The starting design is an antibody Fv set against a bacterial DUF2007 domain-containing protein.

Target sequence: MKRIFTGPSLEAKRLCAELMEIGIRPVERSDHNSSVMGGFTASIPDQVMLFITEEQFEKAAPIINAFMQEQQG

Starting design: VH: QVQLVQSGAEVKKPGASVKVSCKASGYTLTSRIVNWVRQAPGQGLEWMGWILTYSGVTNYAQKVQGRVTMTADTSTSTAYMDLRSLRSDDTAVYYCARREGDDDDDDDDFKIVWGQGTTVTVSS VL: DIVMTQTPLSLSVTPGQPASISCKSSQSLLDDQGYNQLYWYLQKPGQPPQLLIYEASNRVSGVPDRFSGSGSGTDFTLKISRVEAEDVGIYYCMQLKSIHYTFGQGTKVEIK

Here is the predicted structure of the unmutated complex.
């Protein structure tokens, strides 16, 4: 699994929707659940990670790169 | 409700080019990929490619690679497909299609909106 | 390119009777997350195509329960439990597994 995104859930959902249009469902993980379950330190709320396989990355890369360039603006 | 309205029918001679437009209206913020599909008379569907509208990134079918250019104008919510060096076997109805713009939270919904189609006739 | 083969190419059905359409792919459509990248469309006469089934077995919202998709890997089936007049048209399977998408040849469904 390759991590392709870390950030706000709204942006993660947008990237996920774009990848699903080309037949790729990313795996989502949230650091928020880990912080809540642990109860010791607050993580940054609304942090979501998205993962895909190395094989899927070749197909997804144009979409991911375009998405990340938009985020840098 | 997203609607896709395409440009009108075209009659072309072999060797010419055609540019088909596809204008979106309604809520389109979540759906940024536009697919182009064609259908020759009495034949099946053939995928031509897609464009990611906000970046201009494209993916073309092998059969039309080198003859097609897909573009988009986000200020007018319009995608374009330009097919060059037309041949008689390019005679077809050309469709644009995209996922309906909706909430990303709805995992159960996966709808595709299609334009009405643009007939392109290539004849001597 | 992944070749998609539909059988039969034409189907004449008495109203209220079932129909079954086969789609076979030249390569597995099962992705690494366990989803089959196989989609079923209906093109009614004089209309653009409409999506019925996504990821082999999921009905699009608003598609009647009489439509069901099944199968995995290279062998897929669309079933209509009781064909109605509004189901007339051409059915296509489509794969999104590869970079270049492909459709089956289509199956024309008619009422006899």
């Amino acid at each position: 699994m390759k991590r392709i995104f870390t950030g706000p859930s709204l942006e993660a959902k947008r990237l996920c929707a774009e990848l699903m249009e080309i037949g790729i469902r990313p795996v989502e993980r949230s650091d928020h659940n880990s912080s809540v379950m642990g109860g010791f330190t607050a993580s940054i709320p609304d942090q979501v990670m998205l993962f895909i396989t190395e094989e899927q990355f070749e197909k997804a890369a144009p979409i991911i790169n375009a998405f990340m360039q938009e985020q840098q603006g | 409700q997203v609607q896709l309205v395409q440009s009108g029918a075209e009659v072309k001679k072999p060797g010419a080019s055609v540019k088909v437009s596809c204008k979106a209206s309604g809520y389109t913020l979540t759906s940024r990929i536009v697919n182009w599909v064609r259908q020759a008379p009495g034949q099946g569907l053939e995928w031509m490619g897609w464009i990611l509208t906000y970046s201009g990134v494209t993916n073309y079918a092998q059969k039309v690679q080198g003859r097609v250019t897909m573009t988009a104008d986000t200020s007018t919510s319009t995608a374009y497909m330009d097919l060059r060096s037309l041949r008689s076997d390019d005679t077809a109805v050309y469709y644009c299609a995209r996922r309906e713009g909706d909430d990303d939270d709805d995992d159960d919904d996966f709808k595709i909106v299609w334009g009405q189609g643009t007939t392109v006739t290539v004849s001597s | 390119d992944i070749v998609m083969t539909q059988t039969p190419l034409s189907l004449s059905v008495t109203p209220g009777q079932p129909a079954s359409i086969s789609c076979k792919s030249s390569q597995s459509l099962l992705d690494d997350q366990g989803y089959n990248q196989l989609y079923w469309y209906l093109q009614k006469p004089g209309q653009p195509p409409q999506l019925l089934i996504y990821e082999a077995s999921n009905r699009v919202s608003g598609v009647p329960d009489r439509f069901s998709g099944s199968g995995s890997g290279t062998d897929f089936t669309l079933k209509i439990s009781r064909v109605e007049a509004e189901d007339v048209g051409i059915y296509y399977c489509m794969q999104l597994k590869s970079i270049h998408y492909t459709f089956g040849q289509g199956t024309k469904v008619e009422i006899k």

All structures and binding outcomes here are computed, not measured in the lab. Numbering is sequential along each chain.

The heavy chain lies against target helices. Heavy-chain W50 and L52 cover target I63, with W50 also reaching I22. Heavy-chain I33 and R99 rest on target E21, and F110 on M20, while heavy-chain R32 and Y54 engage target E18 and E70. The light chain meets an adjoining loop: its Q37 and L96 lie against target G23, and its Y35 and E55 against target R25. The backbone of light-chain CDR-L3 hydrogen-bonds to target K59.

The first variant combines heavy-chain T30S, L52F and D104E with light-chain L96A. Per the model, it probably impairs recognition of the target severely. No reliable pose emerges. Heavy-chain T30 and D104 had little or no contact, whereas L52 covered target I63 and light-chain L96 covered G23. Enlarging one leucine and shrinking the other may spoil the fit, but the four effects cannot be separated.

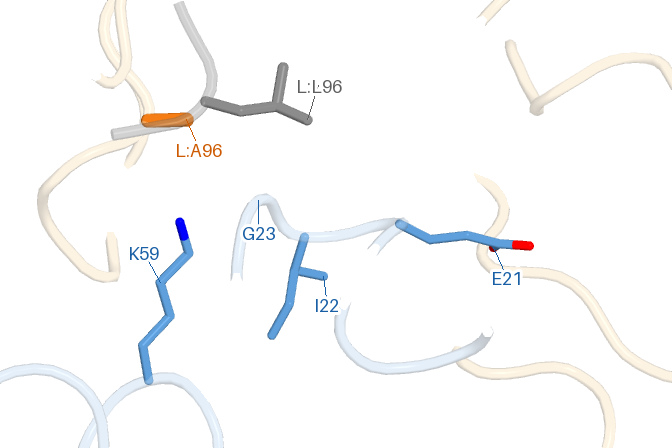
Light-chain L96A near target E21, I22, G23 and K59, with the old side chain gray, the new one orange and target residues blue. Only one of the repeated predictions is pictured each time, with dashes for its possible hydrogen bonds; the text counts only contacts that most of the models share.

Heavy-chain I33Y, set against the best design so far, is predicted to be weaker. The CDR-H1 isoleucine lay against target E21, and the tyrosine version has no dependable placement. A large ring may not fit beside this helix.

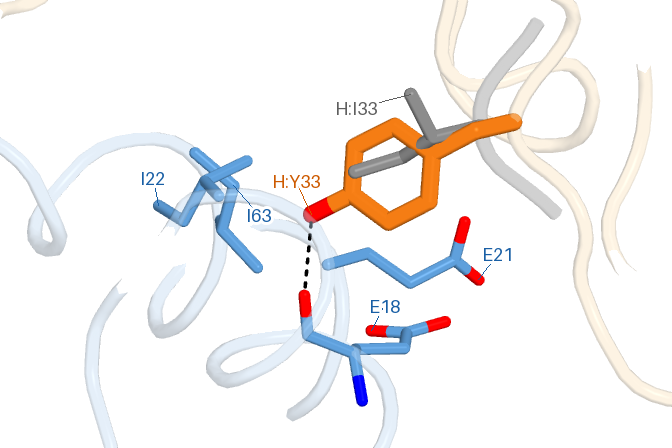
Heavy-chain I33Y with target E18, E21, I22 and I63.

Following heavy-chain I33L, the target is expected to be bound less well. Again the pose is uncertain. Leucine matches isoleucine in size and hydrophobicity, so bulk cannot explain both results. Isoleucine's branch next to the backbone may give the shape needed against target E21.

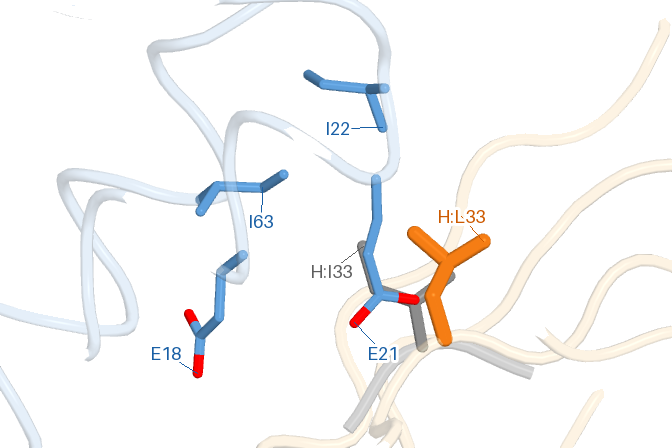
Heavy-chain I33L beside target E18, E21, I22 and I63.

Light-chain L96D makes a much weaker predicted binder, with no settled pose. The leucine covered target G23 while its backbone hydrogen-bonded to K59. Glycine leaves a bare patch that a nonpolar side chain can cover, and a carboxylate there would probably lose water with little in return.

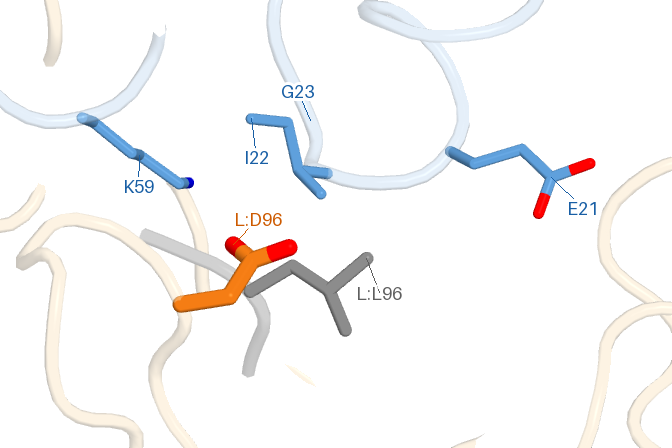
Light-chain L96D with target E21, I22, G23 and K59.

As I read the prediction, heavy-chain S31N, I33M and R99N with light-chain Y101A amount to a large loss for binding. The model cannot place this variant with confidence. Heavy-chain I33 and R99 both lay on target E21, so changing them together may undermine that contact. The other two positions had at most marginal contact, though they cannot be cleared.

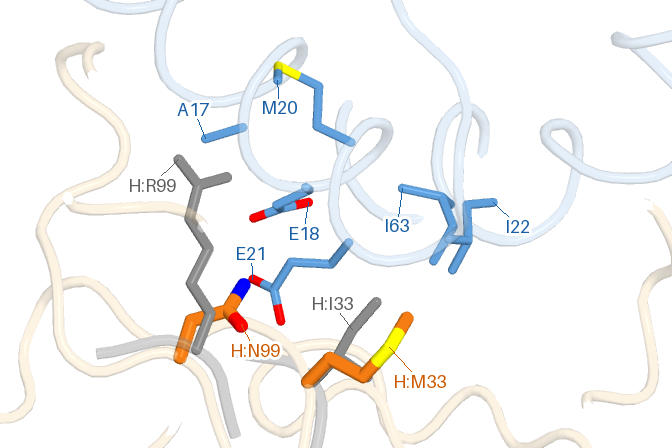
Heavy-chain I33M and R99N, laid onto the earlier pose, near target A17, E18, M20, E21, I22 and I63.

According to the model, heavy-chain L52Y, D104G and D105E with light-chain D31G probably impair recognition. The new CDR-H2 tyrosine keeps target I63, adds packing on E18 and A66, and hydrogen-bonds to E18. The three replaced aspartates only grazed the target, but light-chain Q33 loses its hydrogen bond to target Q56. A richer contact at one site does not ensure a better interface, and no single cause stands out.

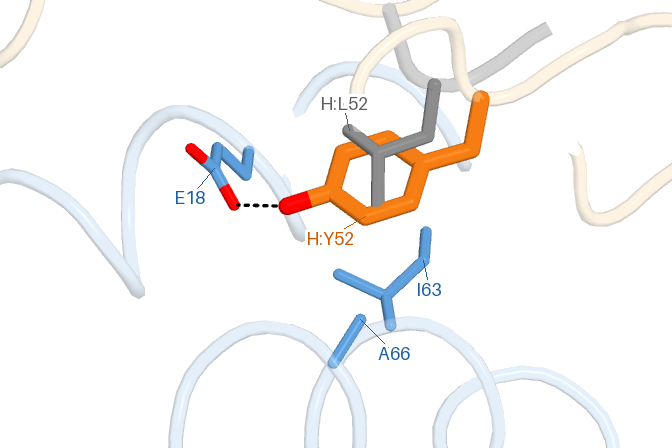
Heavy-chain L52Y with target E18, I63 and A66.

Heavy-chain D108N versus the best design so far: predicted stronger, and carried forward. Neither side chain contacts the target steadily, so local contacts do not explain this. Elsewhere, heavy-chain S31 gains a hydrogen bond to target E21 and heavy-chain V57 meets P62, while heavy-chain Y54 leaves target A66 and E70. Removing a charge from the very acidic CDR-H3 may change how the loop settles.

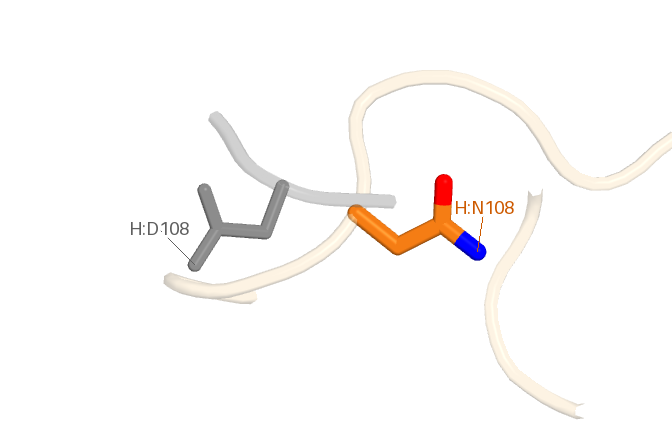
Heavy-chain D108N, with the old binder laid onto the new pose and no target residue near enough to draw.

After light-chain L96S, the target is expected to be bound far worse. The leucine by now covers target I22 as well as G23, and serine yields no credible pose. Since a neutral replacement fares as poorly as aspartate, the likely common cause is lost nonpolar bulk.

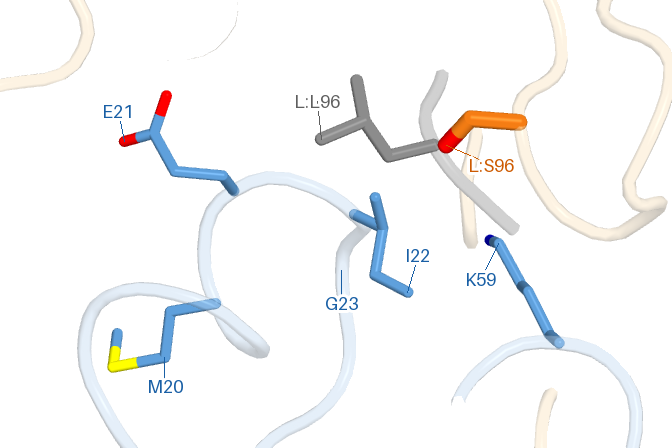
Light-chain L96S among target M20, E21, I22, G23 and K59.

With light-chain Q33T, the antibody is a stronger predicted binder and becomes the best design so far. The CDR-L1 glutamine hydrogen-bonded to target Q56. Threonine instead bonds to the backbone of target R25 and packs against strand residue V27, while light-chain Y54 reaches target M20. A short side chain with both a hydroxyl and a methyl plausibly suits this mix of backbone and nonpolar surface.

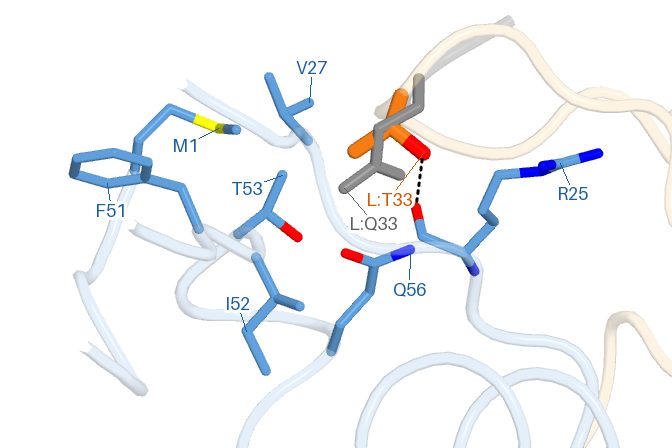
Light-chain Q33T with target M1, R25, V27, F51, I52, T53 and Q56.

To my eye, heavy-chain S31E with light-chain D32K, Q37K and E55Q is a major predicted loss. No convincing pose remains. The old residues supplied hydrogen bonds to target E21, T53 and the G23 backbone, and a salt bridge to R25, respectively. Putting an acid beside target E21 while making the surface near R25 more positive could be costly, although no replacement is isolated.

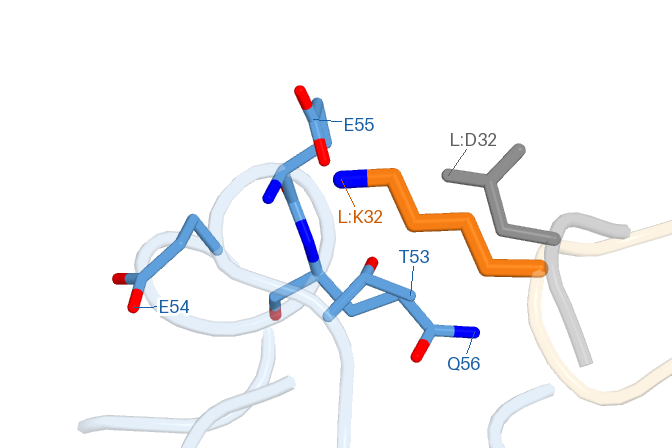
Light-chain D32K, laid onto the earlier pose, near target T53, E54, E55 and Q56.

In the model, heavy-chain V57A with light-chain D31N, T33Q and V60T probably weakens recognition. The alanine still touches target P62, and light-chain positions 31 and 60 remain marginal or out of contact. The restored glutamine bonds to target Q56 and the R25 backbone but lacks threonine's packing on V27. The pose also shifts, and heavy-chain R32 trades salt bridges with target E18 and E70 for one with E21. The result fits a preference for threonine without proving it.

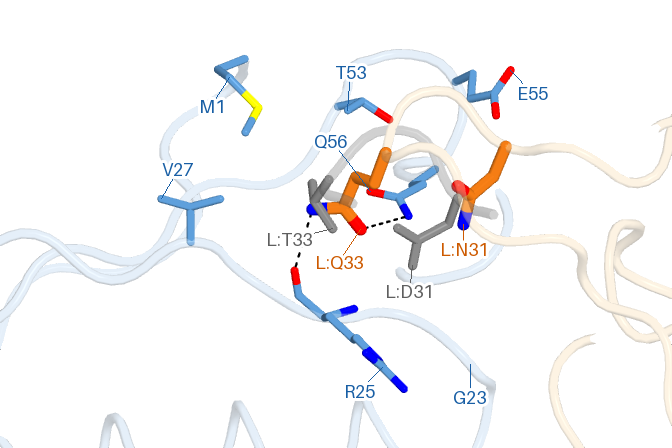
Light-chain T33Q and D31N with target M1, G23, R25, V27, T53, E55 and Q56.

Light-chain Y35G compared with the best design so far: far weaker in the prediction, and without a stable placement. The tyrosine lay against target R25, and aromatic rings make good platforms for arginine. Glycine removes that surface and may also loosen CDR-L1.

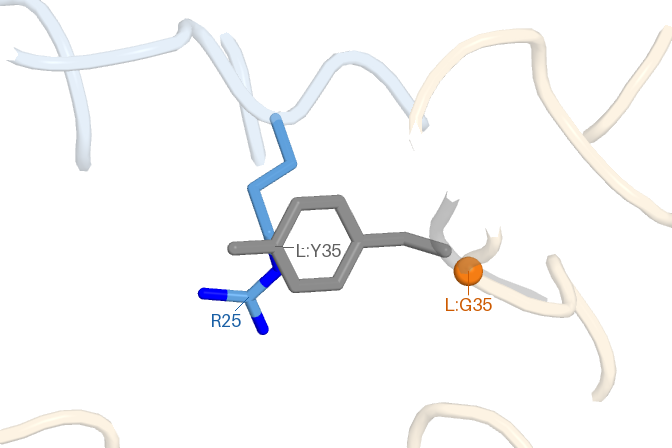
Light-chain Y35G beside target R25.

Following heavy-chain S31Y and D107P with light-chain S98G and I99Y, the target is predicted to be bound better, and all four are kept. Heavy-chain Y31 gives up serine's hydrogen bond to target E21 and only brushes R14 and E18. Heavy-chain P107 packs on target K13 and C16, where aspartate had no steady contact. Light-chain G98 retains the backbone bond to target K59, and light-chain Y99 lies against that lysine, which isoleucine was only grazing.

Heavy-chain Y54 also gains contacts with target E18 and F67, while the salt bridges from heavy-chain R32 to target E18 and from heavy-chain R99 to target E21 disappear. Added packing may outweigh those losses, but the credit belongs to the group.

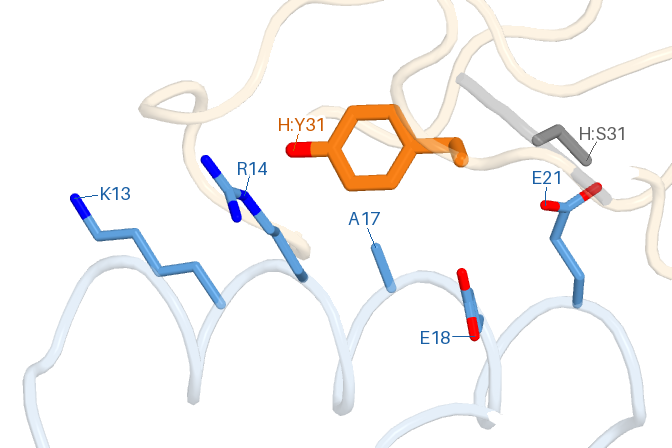
Heavy-chain S31Y with target K13, R14, A17, E18 and E21.

Heavy-chain F110W gives an about equally effective binder in the model and is not adopted. Phenylalanine touched target M20 and E21, whereas tryptophan keeps only M20, and heavy-chain P107 picks up target A17. Either ring seems adequate against the methionine.

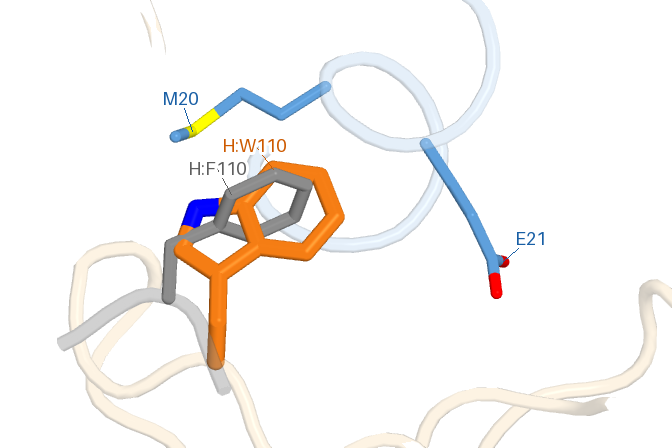
Heavy-chain F110W with target M20 and E21.

I read heavy-chain Y54W and R99V with light-chain D31N and T33I as a steep predicted loss. The pose becomes unreliable. Heavy-chain Y54 hydrogen-bonded to target E18 and spanned A66, F67 and E70, while heavy-chain R99 lay along target A17 and E21. Tryptophan lacks the hydroxyl and valine the reach, so either could matter. So could the light-chain replacements, since T33 now rests on target M1 and D31 skims G23 and Q56.

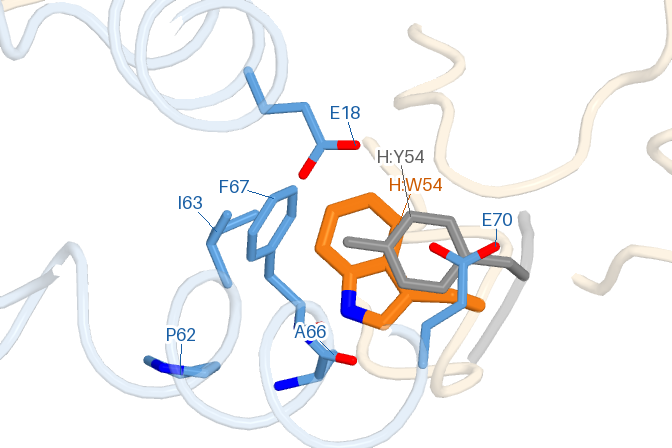
Heavy-chain Y54W, laid onto the earlier pose, near target E18, P62, I63, A66, F67 and E70.

By the model's account, heavy-chain D105S probably leaves recognition intact, and the best design so far stands. Both side chains merely graze target K13. Unlike D108N, this removal of a CDR-H3 charge brings no predicted gain, so position seems to matter.

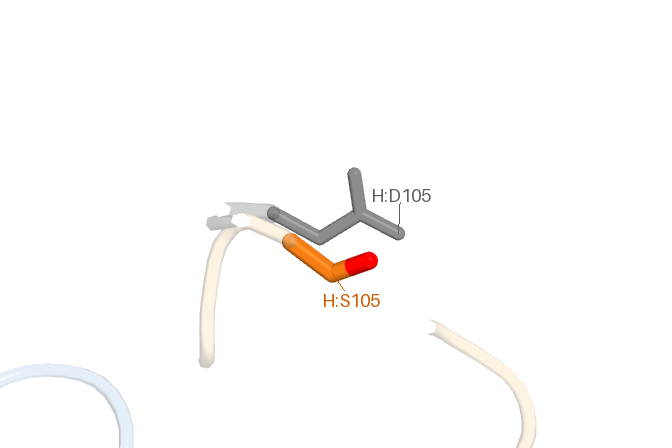
Heavy-chain D105S, with no target residue close enough to draw.

Heavy-chain Y31G, P107I and N108E with light-chain L96A, against the best design so far: predicted to be much weaker. No trustworthy pose is found. Heavy-chain Y31 was peripheral, but P107 covered target K13 and C16, and N108 now hydrogen-bonded to target R25. Shortening light-chain L96 is a strong suspect given the single replacements there, though the others may contribute.

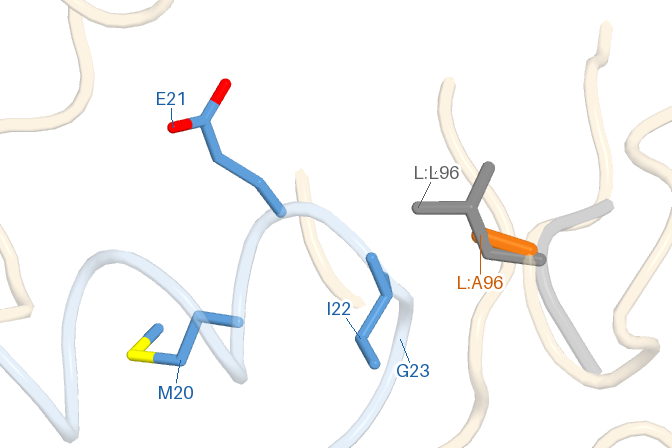
Light-chain L96A, laid onto the earlier pose, near target M20, E21, I22 and G23.

With light-chain Y101P, the target is expected to be bound about as well as before, and the replacement is not kept. Proline loses tyrosine's contact with target I22. Heavy-chain W50 also leaves target I63, and heavy-chain Y54 loses packing on E18 and F67. The contacts do not explain why so little changes.

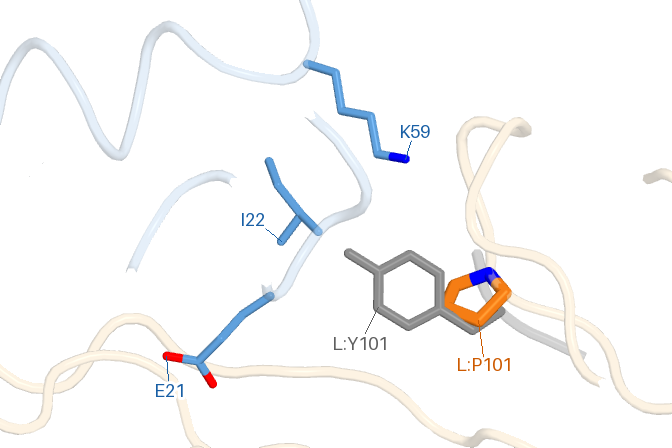
Light-chain Y101P with target E21, I22 and K59.

The overall best design carries heavy-chain S31Y, D107P and D108N and light-chain Q33T, S98G and I99Y. It is predicted to bind far better than the start, with moderate confidence in the modelled interface.

Final design: VH: QVQLVQSGAEVKKPGASVKVSCKASGYTLTYRIVNWVRQAPGQGLEWMGWILTYSGVTNYAQKVQGRVTMTADTSTSTAYMDLRSLRSDDTAVYYCARREGDDDDDPNDFKIVWGQGTTVTVSS VL: DIVMTQTPLSLSVTPGQPASISCKSSQSLLDDTGYNQLYWYLQKPGQPPQLLIYEASNRVSGVPDRFSGSGSGTDFTLKISRVEAEDVGIYYCMQLKGYHYTFGQGTKVEIK

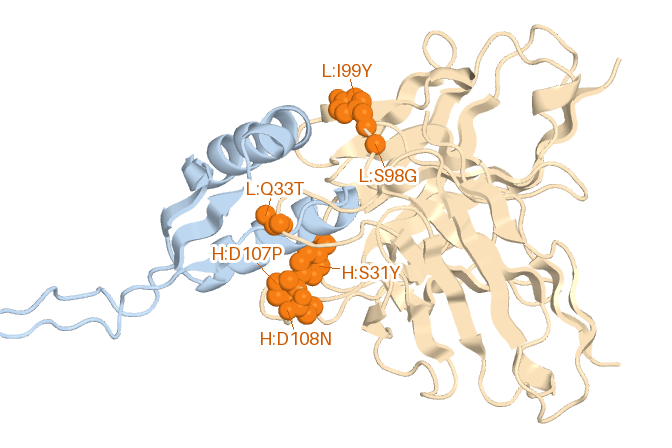
The whole final complex, with the target pale blue, the binder pale orange and side chains that differ from the start as orange spheres.

For this target, the predictions favor well-fitted cover over E21, I22, G23 and R25. The clearest preferences are light-chain leucine 96 over target I22 and G23, light-chain tyrosine 35 against R25, and heavy-chain isoleucine 33 against E21. They also favor threonine over glutamine at light-chain 33 and asparagine over aspartate at heavy-chain 108. Either phenylalanine or tryptophan serves at heavy-chain 110, against target M20.

Support is less direct for heavy-chain W50 and L52 over target I63, Y54 at target E18, R99 along target E21 and P107 against target K13 and C16. The same holds for light-chain Q37 at target G23, E55 paired with target R25, and Y99 on target K59, since none of these is tested alone. Heavy-chain 105 and light-chain 101 tolerate the single replacements tried. The predictions argue against small or polar residues at light-chain 96, stripping the ring from light-chain 35, and even the conservative swap to leucine at heavy-chain 33.